# Fitting a nanobody to the charged helices of uL29

The target, large ribosomal subunit protein uL29 from Sulfolobaceae, poses a problem of mixed chemistry. Its helices set hydrophobic side chains among many lysines and arginines, with glutamates nearby, so a binder has to cover nonpolar surface while accommodating the surrounding charges.

Target sequence: MTLKAKEIEKMEIEEIDKKINELQMELLKLRLQSKIGTLKNTASIRNTKKDIARLLTIKIRKEREKPSSANSNKT

Starting nanobody: QVQLVETGGGLVQAGGSLRLSCAASGNISSLDDLGWYRQAPGKQRELVAAIVSGGETSYADSVQGRFTISRDNAKNAVYLQMNSLTPEDTAVYFCNALRFNIGVPISYDDYWGQGTQVTVSS

Predicted starting complex, target first:
């Protein structure tokens, strides 16, 4: 386990996006290593996907919880 | 494709209890996030409770300690146990699910049920 939900909840959305991008690059590296037969720990792909999914889940919850100042009903 | 169907809504007296069920047409073990949202008239839809695939739960402050989300992978269902209900809990309750497609690019599927009305009378 590399990421905990309580740590992610403290992050700003921009920090979450940056982390997702970093993990996508790592996932690409792991997938290439698997394709050419040099990946020794195949669970690393599954674990990286789970970390990305957790980041995305919390990002979406944060976006849904934000009050919208674009509320058009100001009268 | 996952279809979600809510049941268990209805009219209940303040202080009462109600259990909502959400049946899924797909395998819920493949979903990354499952949750209940609610929308009262004239208000925005708000998160009530959520459970991720790893089992961690999250609750809105207004329902903490009164509501419990659970899931049963064998029955392919998600539940919301609502205790100590008040008129403020009156809303349409929606089951929601997220599935992430972790590729290049990342995409996700967002599934919603039709909603079930919960009305709490004083």
């Amino acid at each position: 386990m590399t990421l905990k939900a309580k740590e992610i909840e403290k992050m700003e959305i921009e920090e979450i996006d940056k982390k997702i991008n970093e993990l996508q690059m790592e996932l690409l590296k792991l997938r290439l290593q698997s394709k050419i037969g040099t990946l020794k720990n195949t669970a690393s792909i599954r674990n990286t996907k789970k970390d990305i999914a957790r980041l995305l889940t919390i990002k979406i919850r944060k976006e849904r919880e934000k009050p919208s100042s674009a509320n058009s009903n100001k009268t | 494709q996952v279809q979600l169907v809510e049941t268990g809504g209805g009219l209940v007296q303040a202080g009462g209890s109600l259990r909502l069920s959400c049946a899924a047409s797909g395998n819920i073990s493949s979903l990354d996030d499952l949750g209940w949202y609610r929308q009262a008239p004239g208000k925005q839809r708000e998160l009530v409770a959520a459970i991720v695939s790893g089992g961690e739960t999250s609750y809105a402050d207004s329902v903490q300690g009164r509501f419990t989300i659970s899931r049963d992978n064998a029955k392919n269902a998600v539940y919301l146990q609502m205790n100590s209900l008040t008129p403020e809990d009156t809303a349409v309750y929606f089951c929601n699910a997220l599935r992430f497609n972790i590729g290049v690019p990342i995409s996700y599927d967002d599934y919603w049920g039709q909603g079930t009305q919960v009305t709490v009378s004083s």

Every structure and every effect on binding described here is computed, not measured. Residues are numbered sequentially along each chain, without an antibody numbering scheme.

In the starting model, the nanobody's CDR3 loop lies across target I52, L56 and I60. Binder D33, E56 and D110 form salt bridges with target R61, R54 and R64, respectively. Each variant is built on, and compared with, the baseline, meaning the best design so far.

## CDR2 and the middle of CDR3

True or false: G54->D in CDR2, together with P105->T in CDR3, is predicted to favor binding.

Result: True, and both substitutions enter the baseline. Binder G54 has no steady contact, whereas D54 forms a salt bridge with target R54, and binder E56 gains contacts with target A5. Position 105 makes no steady contact before or after. The new charge pair is a plausible cause, but neither substitution is tested alone.

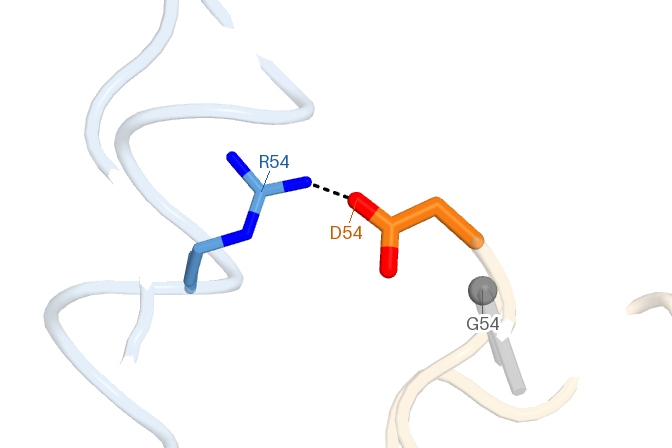
G54->D beside target R54, with the old side chain in gray, the new one in orange and target residues in blue. Dashes in these pictures mark polar contacts in a single prediction; some don't hold up in repeat predictions, and the text doesn't count them.

Is the variant combining V52->A in CDR2 and I102->A in CDR3 predicted to be better, worse or tied?

Result: Far worse, with no reliable pose. In the baseline, binder V52 only grazes target T57 and R61, while I102 packs against target K49, I52 and A53 and makes a backbone hydrogen bond to R31. Trimming I102 looks the costlier change, though the pair cannot be separated.

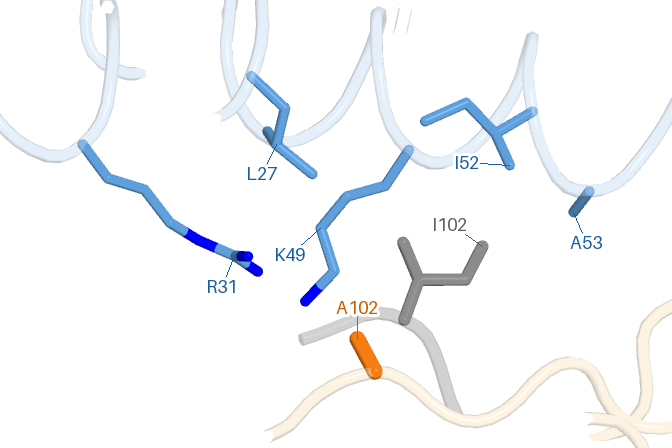
I102->A overlaid on the baseline pose, with target L27, R31, K49, I52 and A53.

Would you expect G103->P in CDR3 to loosen the binder's hold?

Result: Yes, the predicted hold is far looser, and the model cannot place the binder confidently. The backbone of G103 hydrogen-bonds to target R31. Proline restricts backbone angles and may forbid the shape that glycine allows here.

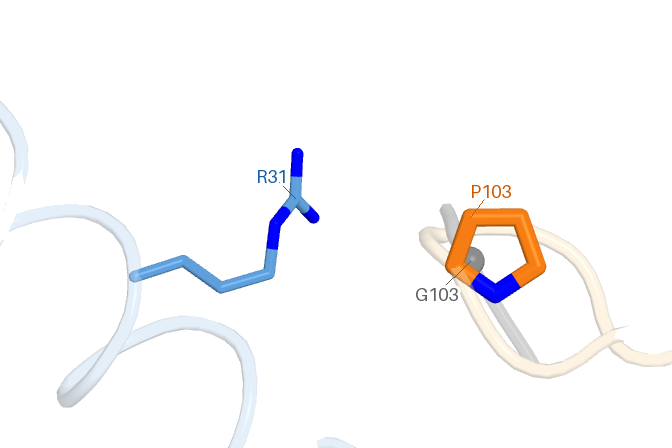
G103->P near target R31.

Does S58->D in CDR2 strengthen predicted binding?

Result: No, it stays about the same, and serine is kept. A hydrogen bond to target R61 becomes a salt bridge, but the aspartate also sits close to the negative target E9. Attraction and repulsion may cancel.

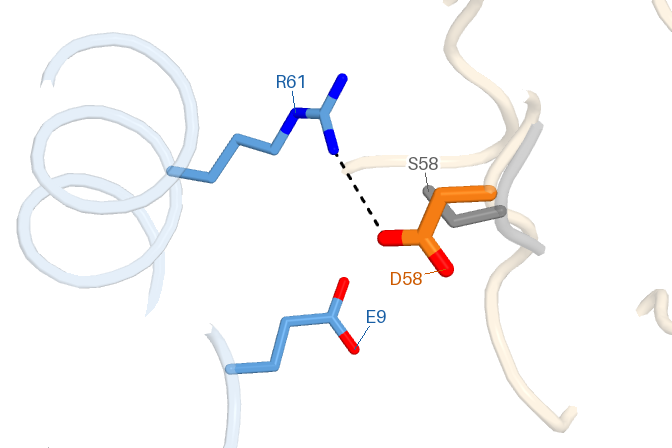
S58->D with target E9 and R61.

## CDR3 over target A53 and L56

True or false: F100->S is predicted to favor binding.

Result: False; predicted binding is essentially unaffected, and the baseline stands. Binder F100 rests on target A53, L56, T57 and I60. S100 instead touches and hydrogen-bonds to target Q24, in a different pose, so the tie does not show that serine can fill the original site.

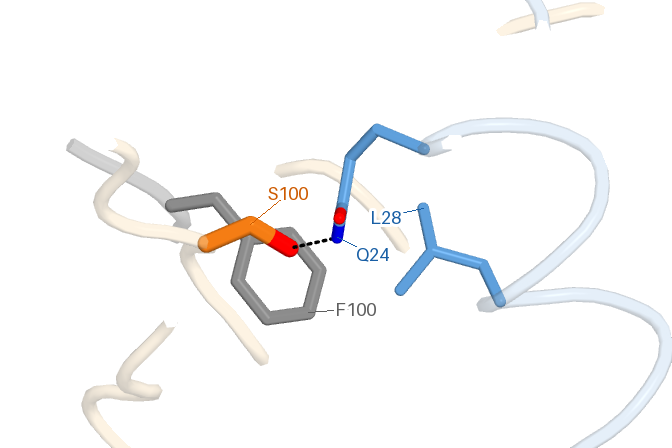
F100->S near target Q24 and L28, with the baseline binder overlaid on the variant's pose.

Which tag fits the prediction for F100->V: better, worse or tie?

Result: Better, and V100 is carried forward. Valine keeps target A53 and L56 but gives up T57 and I60. Binder L98 now reaches T57, binder A50 meets target R61, and binder S58 switches its hydrogen bond from R61 to target E9. Binder I102 loses its contacts with target R31 and A53. A smaller hydrophobic side chain may let the loops settle more comfortably.

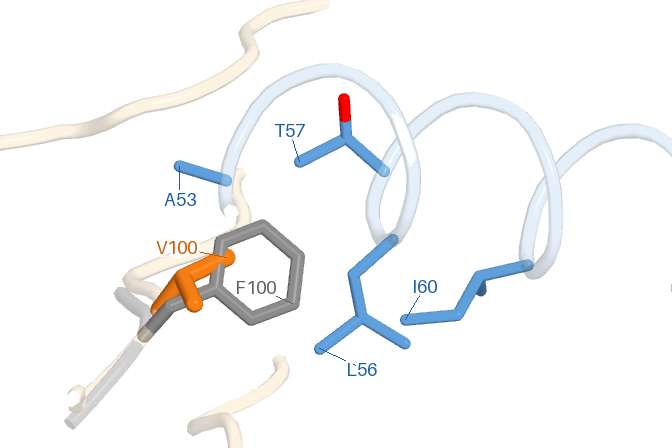
F100->V with target A53, L56, T57 and I60.

## CDR1 and CDR2 around target R61

Would you expect G35->P in CDR1 to loosen the hold?

Result: No, the modelled hold is about the same, and glycine stays. Neither residue makes steady contact with the target, and the backbone here apparently tolerates proline.

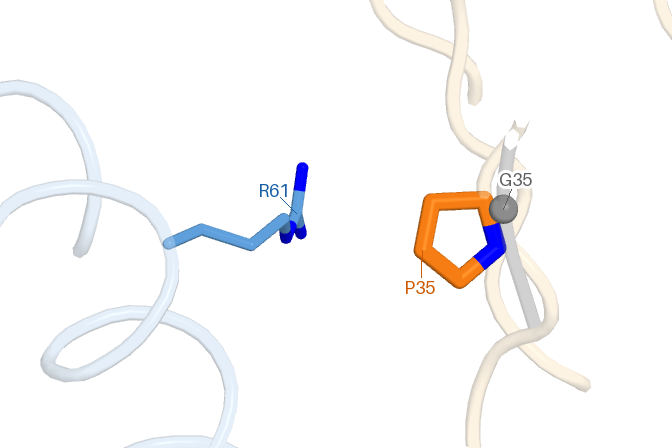
G35->P with target R61.

Does S58->K in CDR2 strengthen predicted binding?

Result: Yes, and K58 joins the baseline. Where serine hydrogen-bonds to target E9, lysine packs against it and forms salt bridges with both E9 and target E65. Binder D54 gains packing with target R54, while binder E56 loses contacts with target K4, A5 and K6. Reaching two glutamates probably outweighs the nearby like charge of target R61.

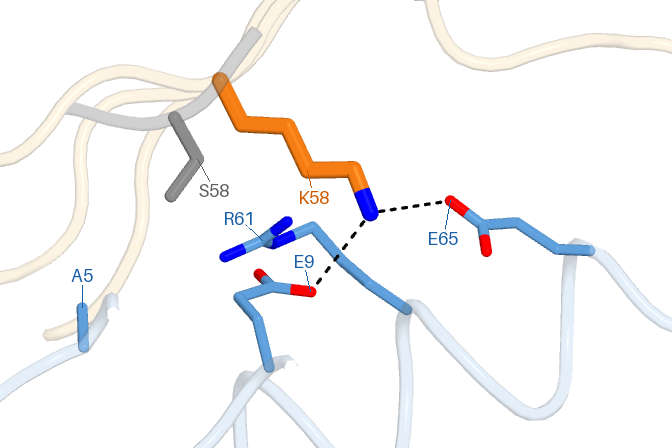
S58->K with target A5, E9, R61 and E65.

## CDR3 and CDR1 along the hydrophobic patch

True or false: I106->H in CDR3 is predicted to favor binding.

Result: False; it is predicted to disfavor binding, so isoleucine stays. Binder I106 lies against target Q24 and I52, whereas histidine touches L56 instead. Binder Y108 loses L56, and binder L47 loses target R61. The flat, more polar ring seems a poorer fit than a branched hydrocarbon.

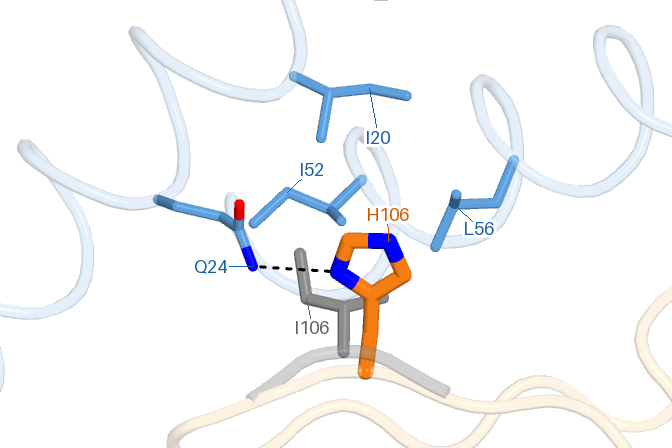
I106->H with target I20, Q24, I52 and L56.

Is the variant pairing D32->Y in CDR1 with L98->I in CDR3 predicted to be better, worse or tied?

Result: Far worse, and no dependable pose emerges. In the baseline, binder D32 touches target A53, and binder L98 sits against target T57 and I60. Added bulk at 32 or altered branching at 98 could each disturb the fit.

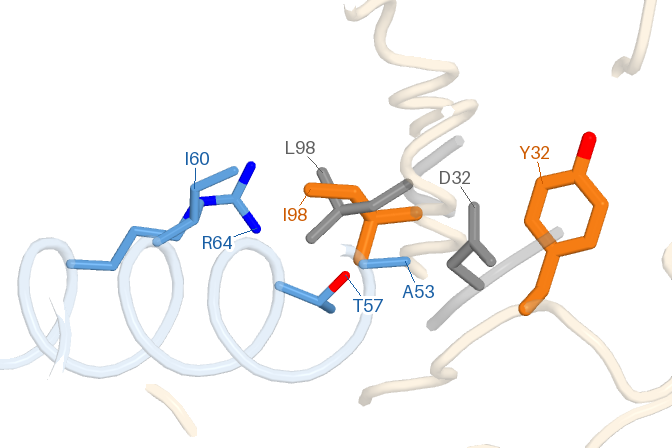
D32->Y and L98->I with target A53, T57, I60 and R64.

Would you expect D32->I alone to loosen the hold?

Result: Yes, the predicted hold loosens greatly, leaving the pose uncertain. Aspartate's contact with target A53 does not explain this. Its charge may suit the basic surroundings, or it may help shape CDR1.

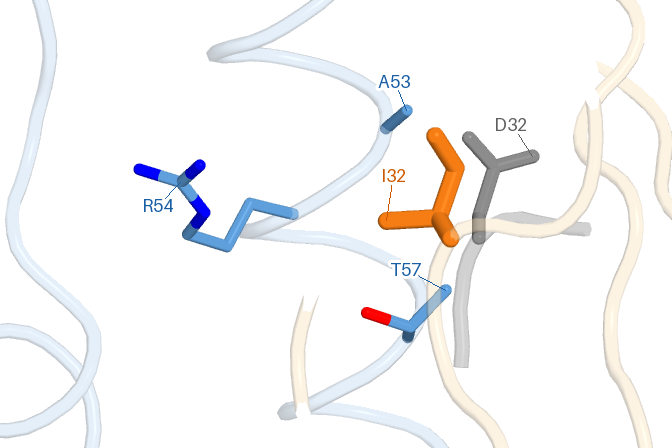
D32->I with target A53, R54 and T57.

Does Y108->Q in CDR3 strengthen predicted binding?

Result: No, it becomes much weaker. Tyrosine covers target L56 and I60, but glutamine keeps only I60, and binder I106 loses target I52. The broad ring probably both covers the nonpolar surface and supports the neighboring loop.

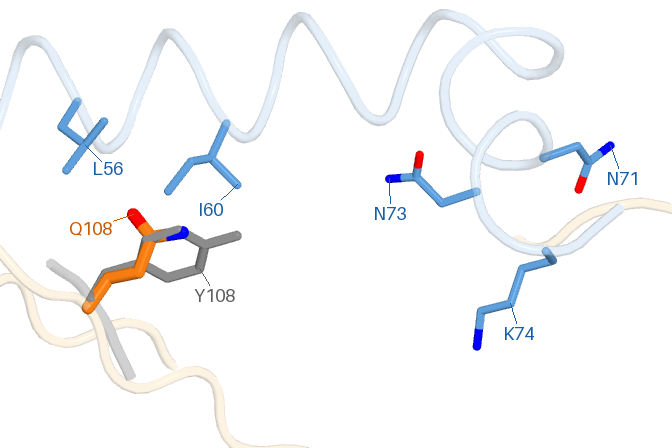
Y108->Q with target L56, I60, N71, N73 and K74.

True or false: S107->P in CDR3 is predicted to favor binding.

Result: False; it is predicted to disfavor binding strongly, and no convincing pose is found. Serine only brushes target L56, so lost contact is an unlikely explanation. Proline may distort the backbone between binder I106 and Y108.

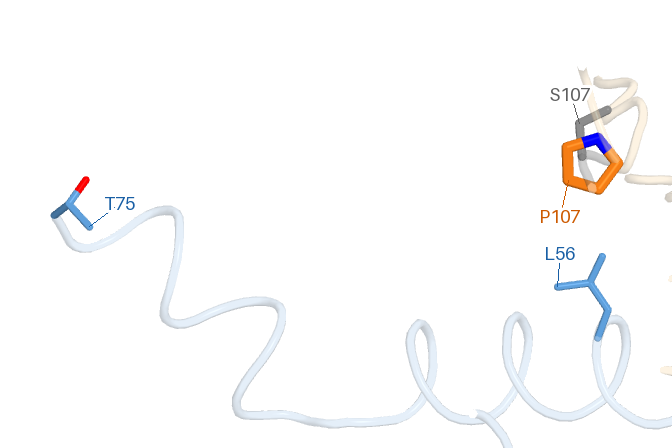
S107->P with target L56 and T75.

Which tag fits the prediction for L98->Y in CDR3: better, worse or tie?

Result: Far worse, again without a trustworthy pose. Leucine fits against target T57 and I60, where tyrosine may be too large. Since isoleucine also belongs to a much poorer variant, shape may matter along with size. None of the substitutions along this patch is kept.

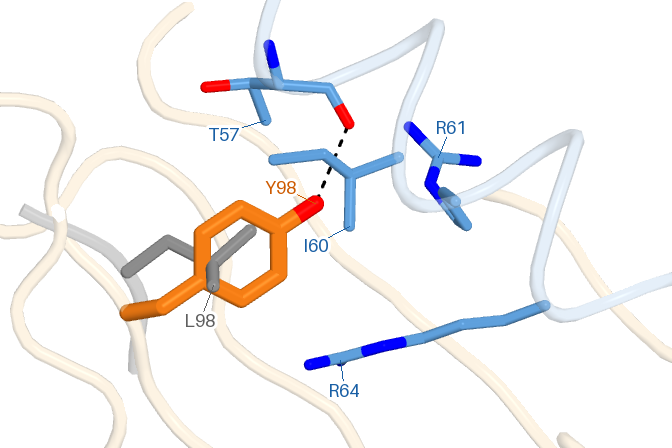
L98->Y with target T57, I60, R61 and R64.

## CDR2 beside target A5 and R54

Would you expect V52->N to loosen the hold?

Result: No, it tightens the predicted hold, and N52 enters the baseline. By now, binder V52 packs against target A5, R54 and I58, while asparagine only skims A5 and R54. However, binder D54 trades its packing with R54 for a salt bridge to target K50, and binder E56 gains a salt bridge to R54 and a hydrogen bond to the backbone of A5. The benefit seems indirect, through better placement of these acidic neighbors.

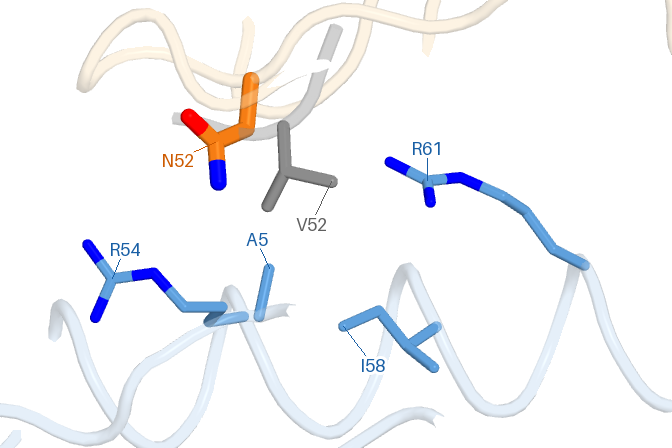
V52->N with target A5, R54, I58 and R61.

Does N52->G strengthen predicted binding?

Result: No, it gets weaker, so asparagine stays. Glycine makes only a glancing contact with target R61, and the bonds just gained by binder D54 and E56 disappear. This supports the idea that asparagine helps position the loop.

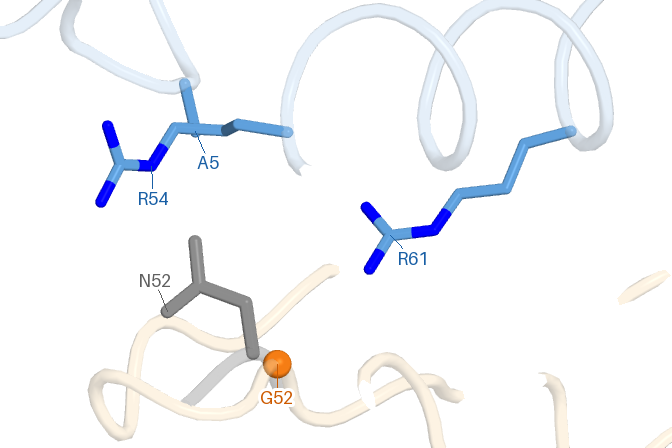
N52->G with target A5, R54 and R61.

## The whole interface

The best design overall carries V52->N, G54->D, S58->K, F100->V and P105->T. It is predicted to bind far better than the starting nanobody, with moderate confidence in the modelled interface.

Final nanobody: QVQLVETGGGLVQAGGSLRLSCAASGNISSLDDLGWYRQAPGKQRELVAAINSDGETKYADSVQGRFTISRDNAKNAVYLQMNSLTPEDTAVYFCNALRVNIGVTISYDDYWGQGTQVTVSS

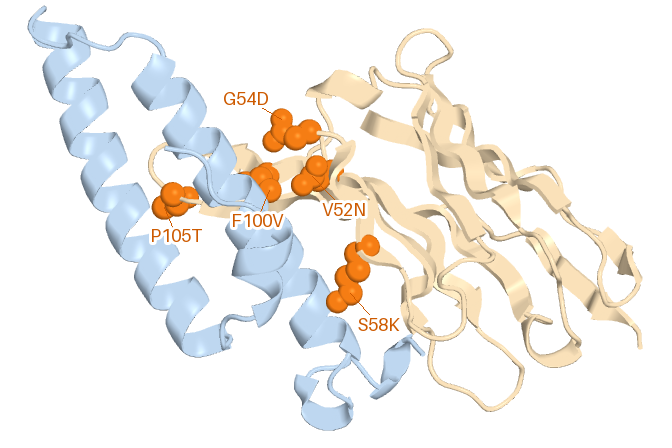
The final complex, with the target in pale blue, the binder in pale orange and side chains that differ from the start as orange spheres.

The predictions favor a closely fitted hydrophobic CDR3 over target I52, A53, L56 and I60. That means leucine at binder position 98, compact valine at 100, isoleucine at 106 and tyrosine at 108, with I102 retained against target K49 and I52.

Around this patch, they favor charges matched to their local partners. Binder D54 and E56 face target K50 and R54, apparently helped by N52, while binder K58 meets target E9. Binder D33 pairs with target R61, and binder Y37, N96, D110 and W112 surround target R64, although these five positions are not varied.

The predictions argue against proline at binder 103 or 107, tyrosine at 98, histidine at 106, glutamine at 108, glycine at 52 and a hydrophobic replacement for D32.